The target is an Lcl C-terminal domain-containing protein from Nitrospinota, possibly just one domain of it. Its site is a patch of helices and loops that mixes aromatic side chains with polar groups and lysines.

Target sequence: MWIKDDSFLHFGHWINWAEAKTYIKNLNKTGFANYFDWKLPTTNELKTLYESGKVNSSQVGREMKIHIDPVFGKNGSGSLWSANENGRYNAFGVVFNTGNIFSANKYSRSRKATRGVRLILRNQ

Starting binder, a 116-residue nanobody: EVQLVESGGGLVQPGRSLTLSCAASGFTIEHLFVGWYRQAPGKQRELVAAIFGSHTNYADSVKGRFTISRDNAKNSIYLQMNSLRPEDTALYYCAAHDLLLDLEYWGQGTQVTVSS

Predicted structure:
Amino acid sequence: MWIKDDSFLHFGHWINWAEAKTYIKNLNKTGFANYFDWKLPTTNELKTLYESGKVNSSQVGREMKIHIDPVFGKNGSGSLWSANENGRYNAFGVVFNTGNIFSANKYSRSRKATRGVRLILRNQ
Amino acid sequence: EVQLVESGGGLVQPGRSLTLSCAASGFTIEHLFVGWYRQAPGKQRELVAAIFGSHTNYADSVKGRFTISRDNAKNSIYLQMNSLRPEDTALYYCAAHDLLLDLEYWGQGTQVTVSS
Repeated sequence: MWIKDDSFLHFGHWINWAEAKTYIKNLNKTGFANYFDWKLPTTNELKTLYESGKVNSSQVGREMKIHIDPVFGKNGSGSLWSANENGRYNAFGVVFNTGNIFSANKYSRSRKATRGVRLILRNQ
Repeated sequence: EVQLVESGGGLVQPGRSLTLSCAASGFTIEHLFVGWYRQAPGKQRELVAAIFGSHTNYADSVKGRFTISRDNAKNSIYLQMNSLRPEDTALYYCAAHDLLLDLEYWGQGTQVTVSS
């Protein structure tokens, strides 16, 4: 289960990787949507949001398309942080125009957001 | 000065309605997790209703009767309480949580008493 809107849609600004972790922790503290098991997605989980046959709008409008199902919030970020670290200073994420993995400095806010995920058990 | 100030509490008969208001000053609530909590004597504080972004959340005991709203221009949140019951009697608190900075702000509370 994915949160519908990314952090850019929620906060109106970009976030760094450390802020992404704090945001997820506090979603669980508040019990957002009555759940307490939100997590920062892995790169593999983020790749499941990439669907080459789907088109959604990014924060720069309709001319910068991202390949996330339009059931998700429109005009969101084209780049999402993952839980996966790349050494001491960097973390991985996924860009949704291509579906490729990026690596960026953990303190960079340059066009970065995140989206919470939780594991859904089939039989609940 | 940072404040949340509740108003609108009182004594009402069962089946009647009340509107609670909460005005924030010294900080902006638009991007915060904001909500109403309540605590009855001898019970734990519980979430009643919350807004974060476009998502609203209600306790099961109030669904269909209570409505939370936010007015970003007035920096305020509201709780419309319809079809009030004696078990809704509690001290109602407004709260705001900055999920990025890990900061909590609480109001002083307003008493709601539902009695014949």

Numbering runs sequentially along each chain, without an antibody scheme. All structures here are computed, and the binding outcomes are drawn from them rather than measured. Each round makes substitutions in the parent, the best design so far, and is judged against it.

## Round 1

If the binder carries H55→A/L99→R, does its binding to the target get stronger?

Prediction: No, it weakens greatly. In the parent, H55 of CDR2 rests on target F32 and A33, while L99 of CDR3 lies against target Y23, N26 and L27. Alanine removes a ring, and arginine brings charge to a largely nonpolar patch. Either could be responsible, since the variant cannot be placed reliably on the target.

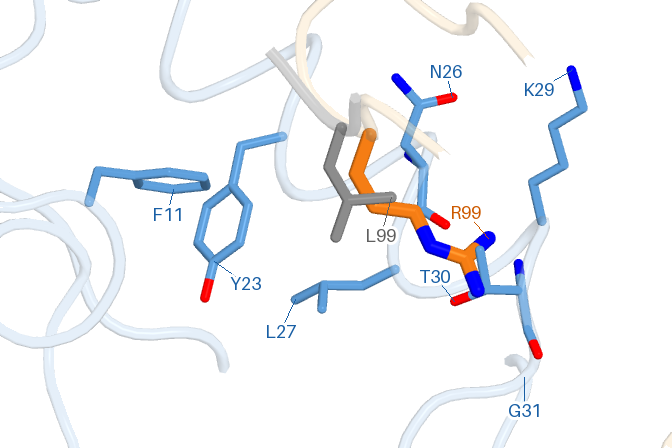
L99→R, overlaid on the parent's pose near target Y23, N26 and L27, with the old side chain gray, the new one orange and target residues blue. Only one of the repeated predictions is pictured each time, with dashes for its possible hydrogen bonds; the discussion ignores those that don't recur across predictions.

## Round 2

What happens to binding when F52→Y/S54→D is introduced?

Prediction: Binding decreases sharply, and no dependable pose emerges. Binder F52 in CDR2 nestles among target H10, F11, Y23, L27 and F32, where an added hydroxyl may lack room or a partner. Binder S54 only grazes target D5, but aspartate there could bring like charges together.

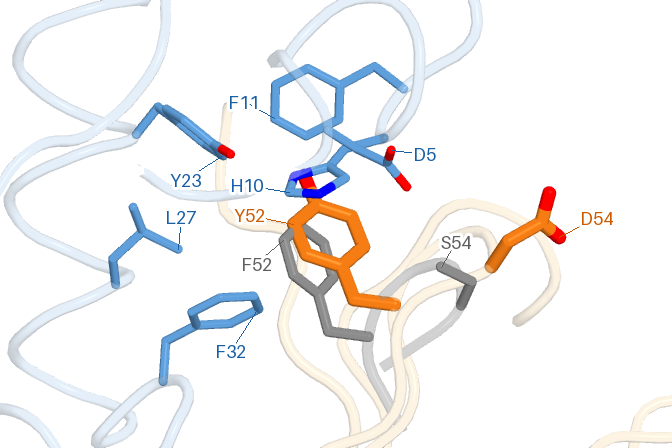
F52→Y/S54→D, with target D5, H10, F11, Y23, L27 and F32.

## Round 3

Is H55→Y/L100→S a gain-of-affinity change?

Prediction: No, it reduces affinity severely. The parent's L100 in CDR3 covers target F11, I15 and Y23, a hydrophobic surface that small, polar serine probably serves poorly. Tyrosine also enlarges the ring facing target F32 and A33. The variant's placement is uncertain, and the two effects cannot be separated.

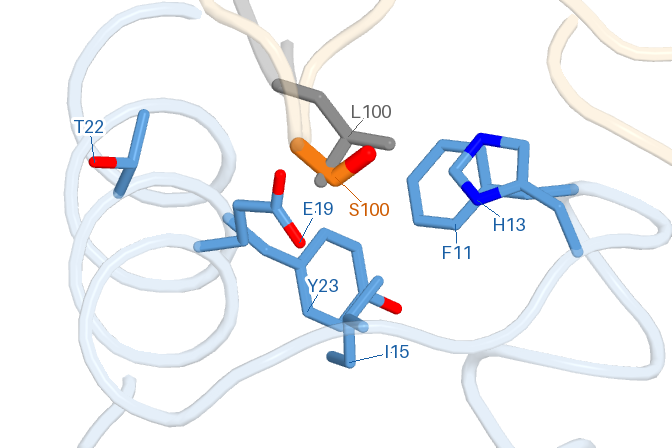
L100→S, with target F11, I15, Y23 and their neighbours.

## Round 4

Might the H31→L/F33→L/N57→S variant bind the target more poorly?

Prediction: Yes, far poorer binding is expected. In the parent's CDR1, H31 hydrogen-bonds to the backbone of target H10 and touches F11, while binder F33 leans on target T30 and F32. N57 in CDR2 hydrogen-bonds to target N34. No trustworthy pose results, plausibly because the substitutions remove a hydrogen-bonding side chain, replace an aromatic face and shorten a polar reach all at once.

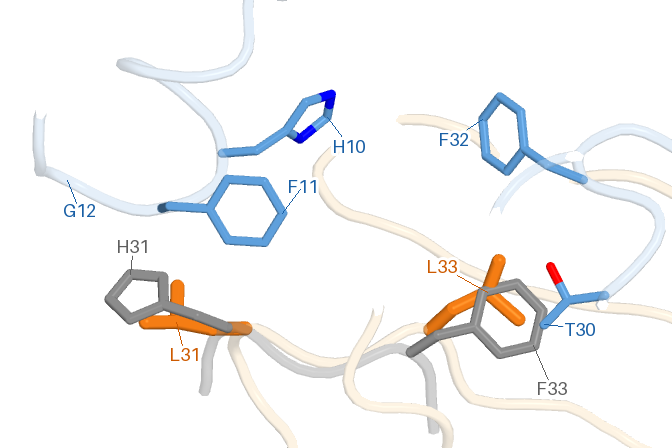
H31→L/F33→L, with target H10, F11, G12, T30 and F32.

## Round 5

Which word fits the H55→F variant's binding: stronger or weaker?

Prediction: Weaker. Phenylalanine meets target F32 and A33 just as histidine does, so the more hydrophobic ring finds no new partner. Elsewhere, binder F52 loses touch with target L27. That may reflect a small shift in seating, but the contacts do not clearly explain the decline.

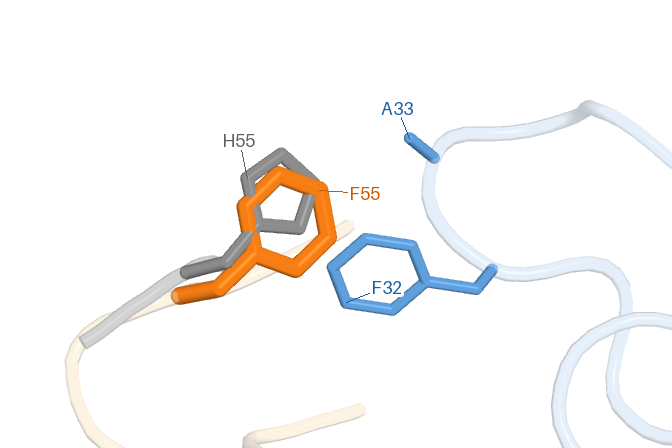
H55→F, with target F32 and A33.

## Round 6

If the binder carries F33→T/H55→Q, does it bind more strongly?

Prediction: No, it weakens instead, by a wide margin. Both replaced rings touch target F32 in the parent, with binder F33 also reaching target T30 and binder H55 reaching target A33. Two polar, nonaromatic replacements probably cover this surface less well, though the modelled complex is too uncertain to show it.

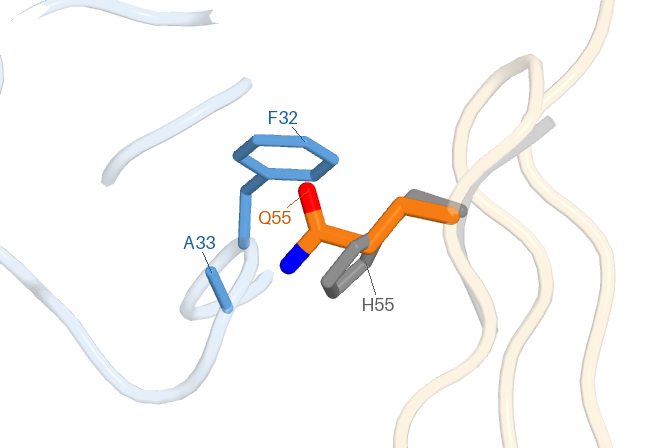
H55→Q, overlaid on the parent's pose beside target F32 and A33.

## Round 7

Suppose H55→F/N57→Q/L100→I is introduced. What happens to binding?

Prediction: Binding increases, and all three substitutions enter the new parent. Where binder N57 hydrogen-bonds to target N34, the longer Q57 bonds to the backbone of target G31 and A33 and lies against F32. Binder I100 keeps target F11 and Y23, exchanging I15 for E19, and binder L99 gains target F11. Binder F55 keeps histidine's partners.

Because H55→F alone is unfavorable, the benefit probably comes from the other substitutions or from the combination. Binder F52 again loses target L27, so that contact appears dispensable.

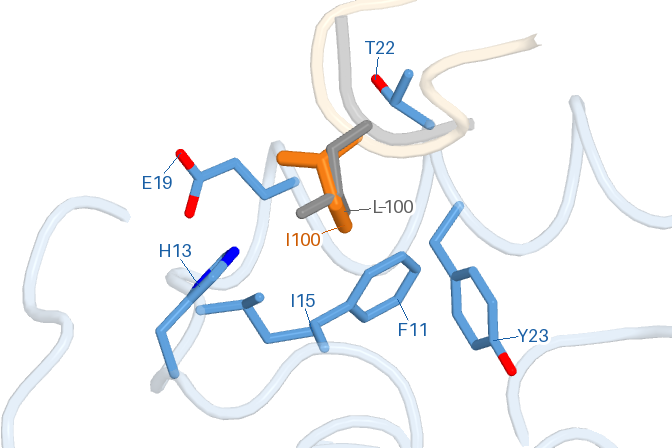
L100→I, with target F11, I15, E19, Y23 and their neighbours.

## Round 8

Is L103→I a gain-of-affinity substitution?

Prediction: No, affinity is essentially unchanged, and the parent keeps L103. Neither side chain makes lasting contact with the target from this CDR3 position. Binder H97 picks up target N26 and K29, and binder D102 settles against target N26, but these additions bring no evident benefit.

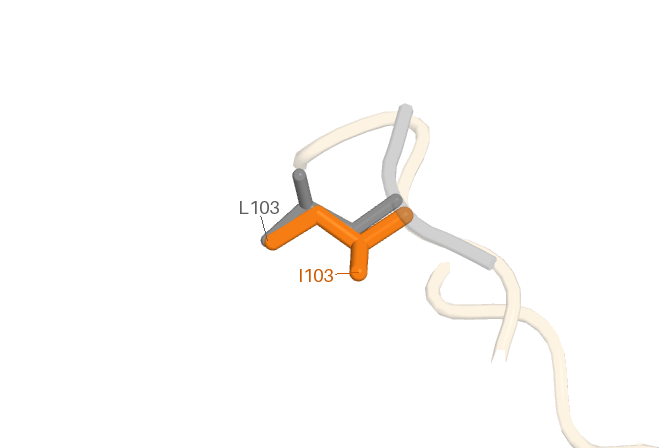
L103→I, with no target residue near enough to draw.

## Round 9

Might F33→L/S54→N/I100→V be expected to bind more poorly?

Prediction: Yes, much poorer binding is expected, with no reliable pose. The parent's F33 rests on target T30, its S54 brushes target D5, and its I100 meets target F11, E19 and Y23. Leucine and valine remain hydrophobic but are smaller than the residues they replace, so they may leave gaps. The asparagine could also contribute.

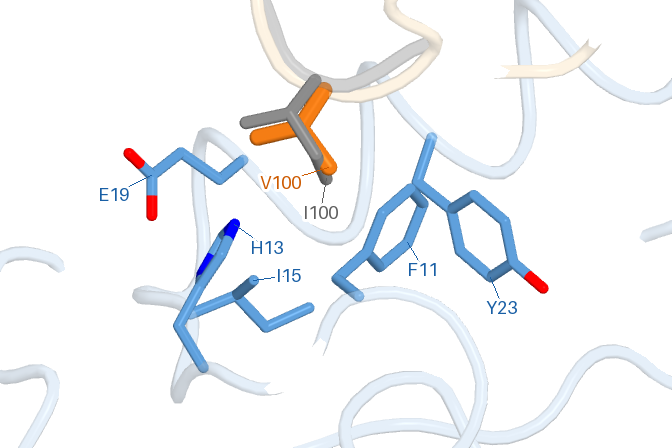
I100→V, with target F11, H13, I15, E19 and Y23.

## Round 10

Pick the word for binding after D102→I: stronger or weaker?

Prediction: Weaker, and greatly so. In the parent, D102 of CDR3 forms a salt bridge with target K25 and a hydrogen bond with N26. Isoleucine's side chain can make neither, and the variant has no convincing placement. This lone substitution ties the loss to position 102, probably through those polar interactions.

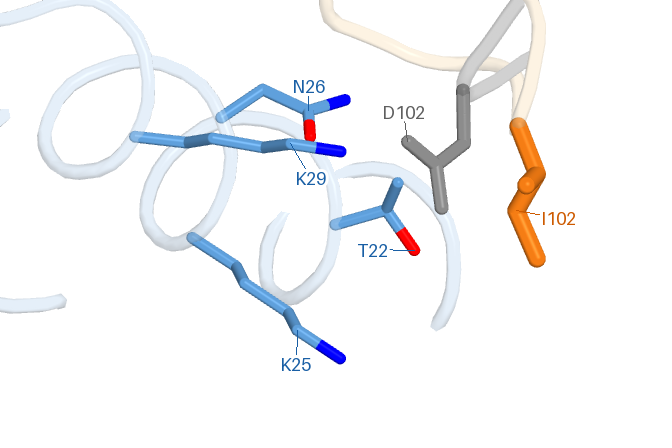
D102→I, with target T22, K25, N26 and K29.

## Round 11

If the binder carries H31→T/F33→L/F55→Y, does binding get stronger?

Prediction: No, it becomes far weaker. Binder T31 still touches target F11 but lacks histidine's hydrogen bonds to the backbone of H10 and F11. Binder L33 only skims target T30 and F32, and binder Y55 keeps target F32 while losing A33. Contact thins at all three positions, so none can take the blame alone.

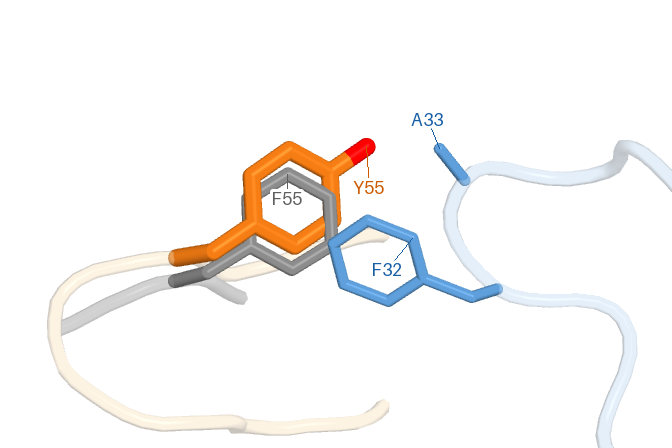
F55→Y, with target F32 and A33.

## Round 12

What happens to binding with Y58→P/I100→N?

Prediction: Binding decreases steeply, leaving the pose unresolved. Asparagine puts a polar amide where binder I100 meets the rings of target F11 and Y23. Binder Y58 in CDR2 has only glancing contact with target N34, but proline removes a backbone hydrogen-bond donor and might distort the chain beside binder Q57.

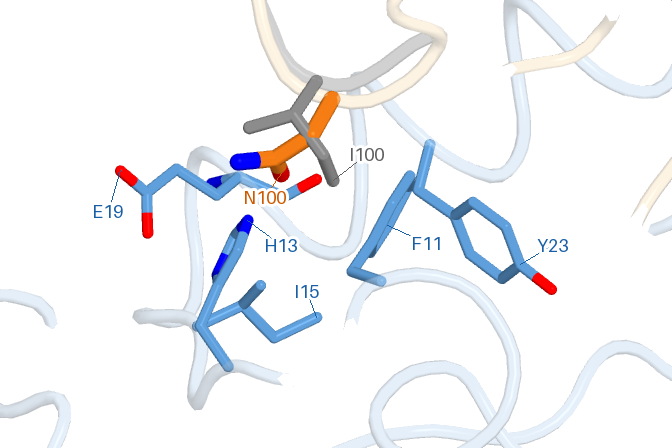
I100→N, with target F11, H13, I15, E19 and Y23.

## Round 13

Does F33→I/L99→Y bring a gain in affinity?

Prediction: No, it reduces affinity greatly. The parent's L99 fits against target F11, Y23 and N26, where tyrosine may be too bulky. Isoleucine also replaces the flat ring on target T30 with a branched side chain. Without a dependable model of the complex, both explanations remain tentative.

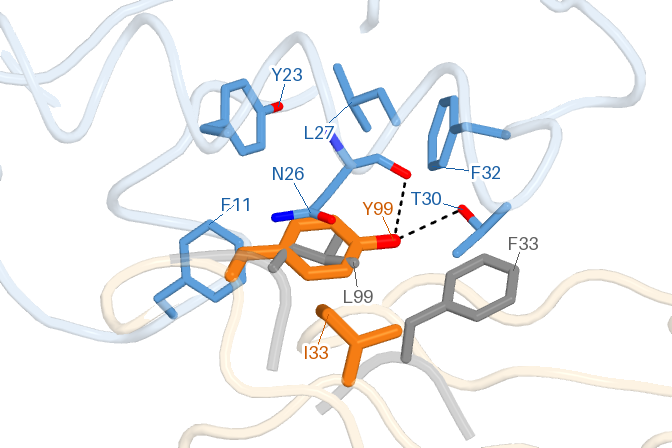
F33→I/L99→Y, with target F11, Y23, N26, L27, T30 and F32.

## Round 14

Might the F33→V/L99→P variant bind more poorly?

Prediction: Yes, it should bind far more poorly, and its position on the target is unclear. The backbone of binder L99 hydrogen-bonds to target N26, and proline could disturb that bond by reshaping CDR3. Valine at binder position 33 also offers target T30 less surface than phenylalanine does.

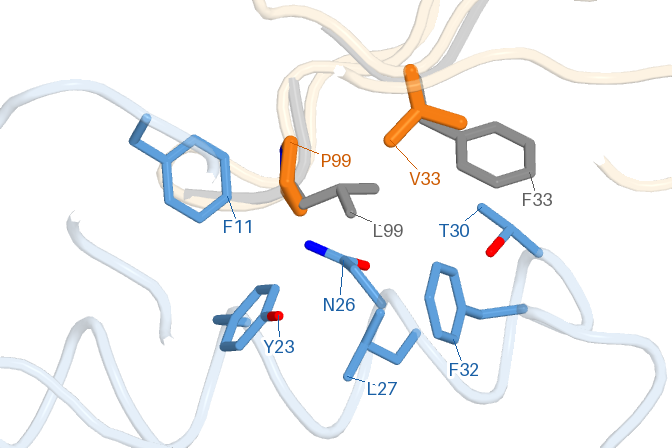
F33→V/L99→P, overlaid on the parent's pose near target F11, Y23, N26, T30 and F32.

## Round 15

Which describes binding with H97→F/L101→R: stronger or weaker?

Prediction: Stronger, and both CDR3 substitutions carry forward. Binder F97 rests on target T30 as histidine does, while neither leucine nor arginine at binder position 101 engages the target steadily. The contacts therefore do not explain the gain. Phenylalanine may suit the threonine's methyl group, or arginine may suit an exposed position.

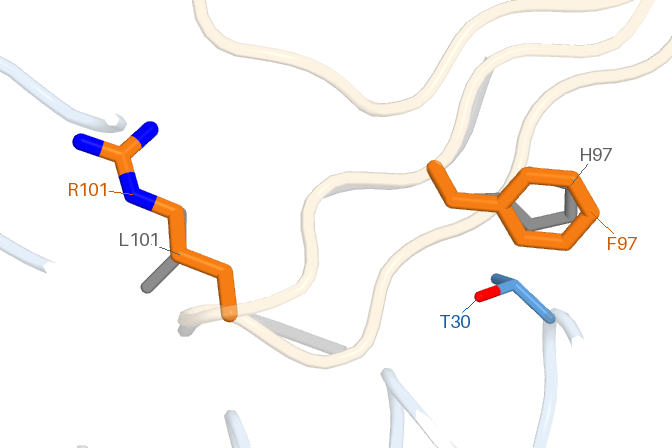
H97→F/L101→R, with target T30.

## Round 16

If the binder carries Q57→F, does its binding strengthen?

Prediction: No, it weakens drastically. The parent's Q57 hydrogen-bonds to target N34 and the backbone of G31 and A33, and also lies against F32. Phenylalanine merely rests on target A33, suggesting that this loop needs a hydrogen-bonding partner. Elsewhere, the salt bridge to target K29 passes from binder E104 to D102.

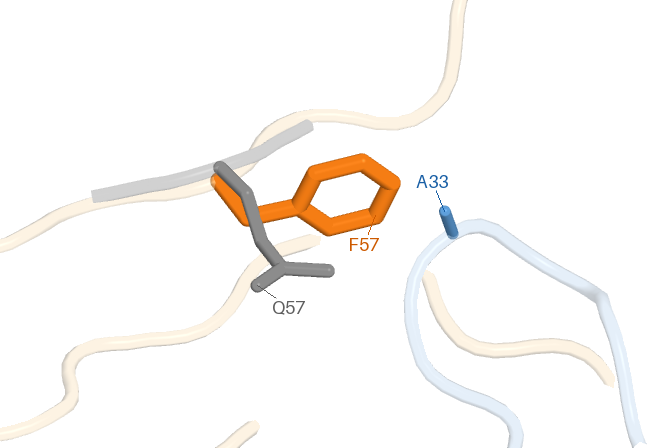
Q57→F beside target A33, with the parent overlaid on the new pose.

## Round 17

Suppose F55→I/Q57→N/R101→L is introduced. What happens to binding?

Prediction: Binding decreases, so the parent stands. Binder I55 retains target F32 and A33. The shorter N57 still bonds to the backbone of target G31 and A33, but loses the N34 hydrogen bond and the F32 contact. Binder position 101 remains unengaged, and binder L99 loses target F11. Reduced reach at position 57 is a plausible cause, though it is not isolated.

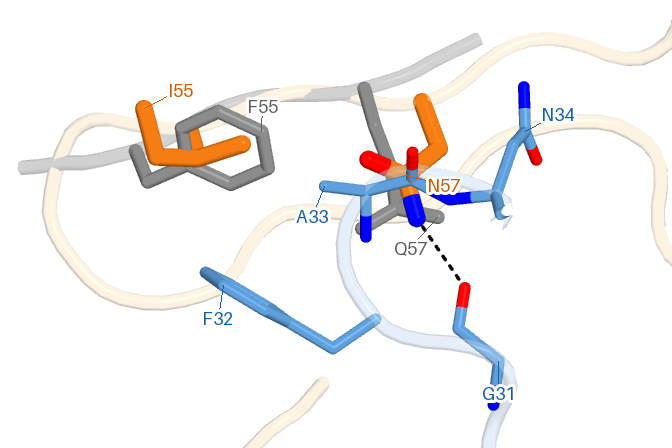
F55→I/Q57→N, with target G31, F32, A33 and N34.

## Round 18

Is T56→P a gain-of-affinity substitution?

Prediction: Yes, affinity improves, and P56 is kept. Neither residue makes sustained contact with the target, and binder L99 even loses target F11, so contacts do not account for the improvement. Proline restricts the backbone and may hold its CDR2 neighbours, F55 and Q57, in a useful shape.

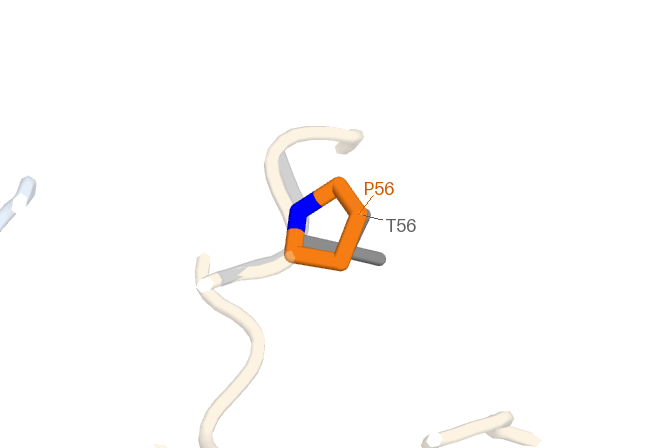
T56→P, with no target residue near enough to draw.

## What the predictions favor

The best design overall comes from round 18 and is predicted to bind far better than the starting nanobody. It carries H55→F/T56→P/N57→Q/H97→F/L100→I/L101→R.

Final sequence: EVQLVESGGGLVQPGRSLTLSCAASGFTIEHLFVGWYRQAPGKQRELVAAIFGSFPQYADSVKGRFTISRDNAKNSIYLQMNSLRPEDTALYYCAAFDLIRDLEYWGQGTQVTVSS

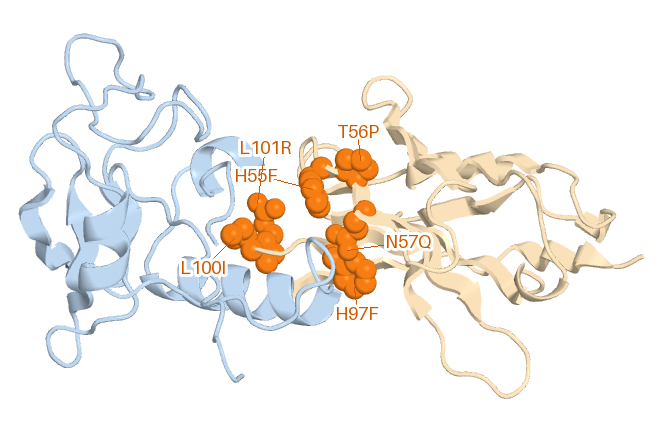
The whole final complex, with the target pale blue, the binder pale orange and side chains that differ from the start as orange spheres.

The predictions favor closely fitted hydrophobic cover for the target's aromatic residues. Binder F52, L99 and I100 gather around target Y23, with F52 and I100 also covering target F11. Binder F33, F55 and F97 cover the stretch that includes target T30, F32 and A33. Variants that replace binder F33, F52 or L99, or put a smaller or polar residue at position 100, all fare badly, although each carries other substitutions too.

Around this core, the predictions favor specific polar partners: binder H31 for the backbone of target H10, binder Q57 for the target loop from G31 to N34, and the binder's acidic D102 and E104 for target K25 and K29. The clearest changes to avoid are hydrophobic replacements for Q57 and D102, since Q57→F and D102→I each cause a large predicted loss alone. Away from direct contact, proline is favored at binder position 56, while arginine at 101 is supported only in combination with other changes.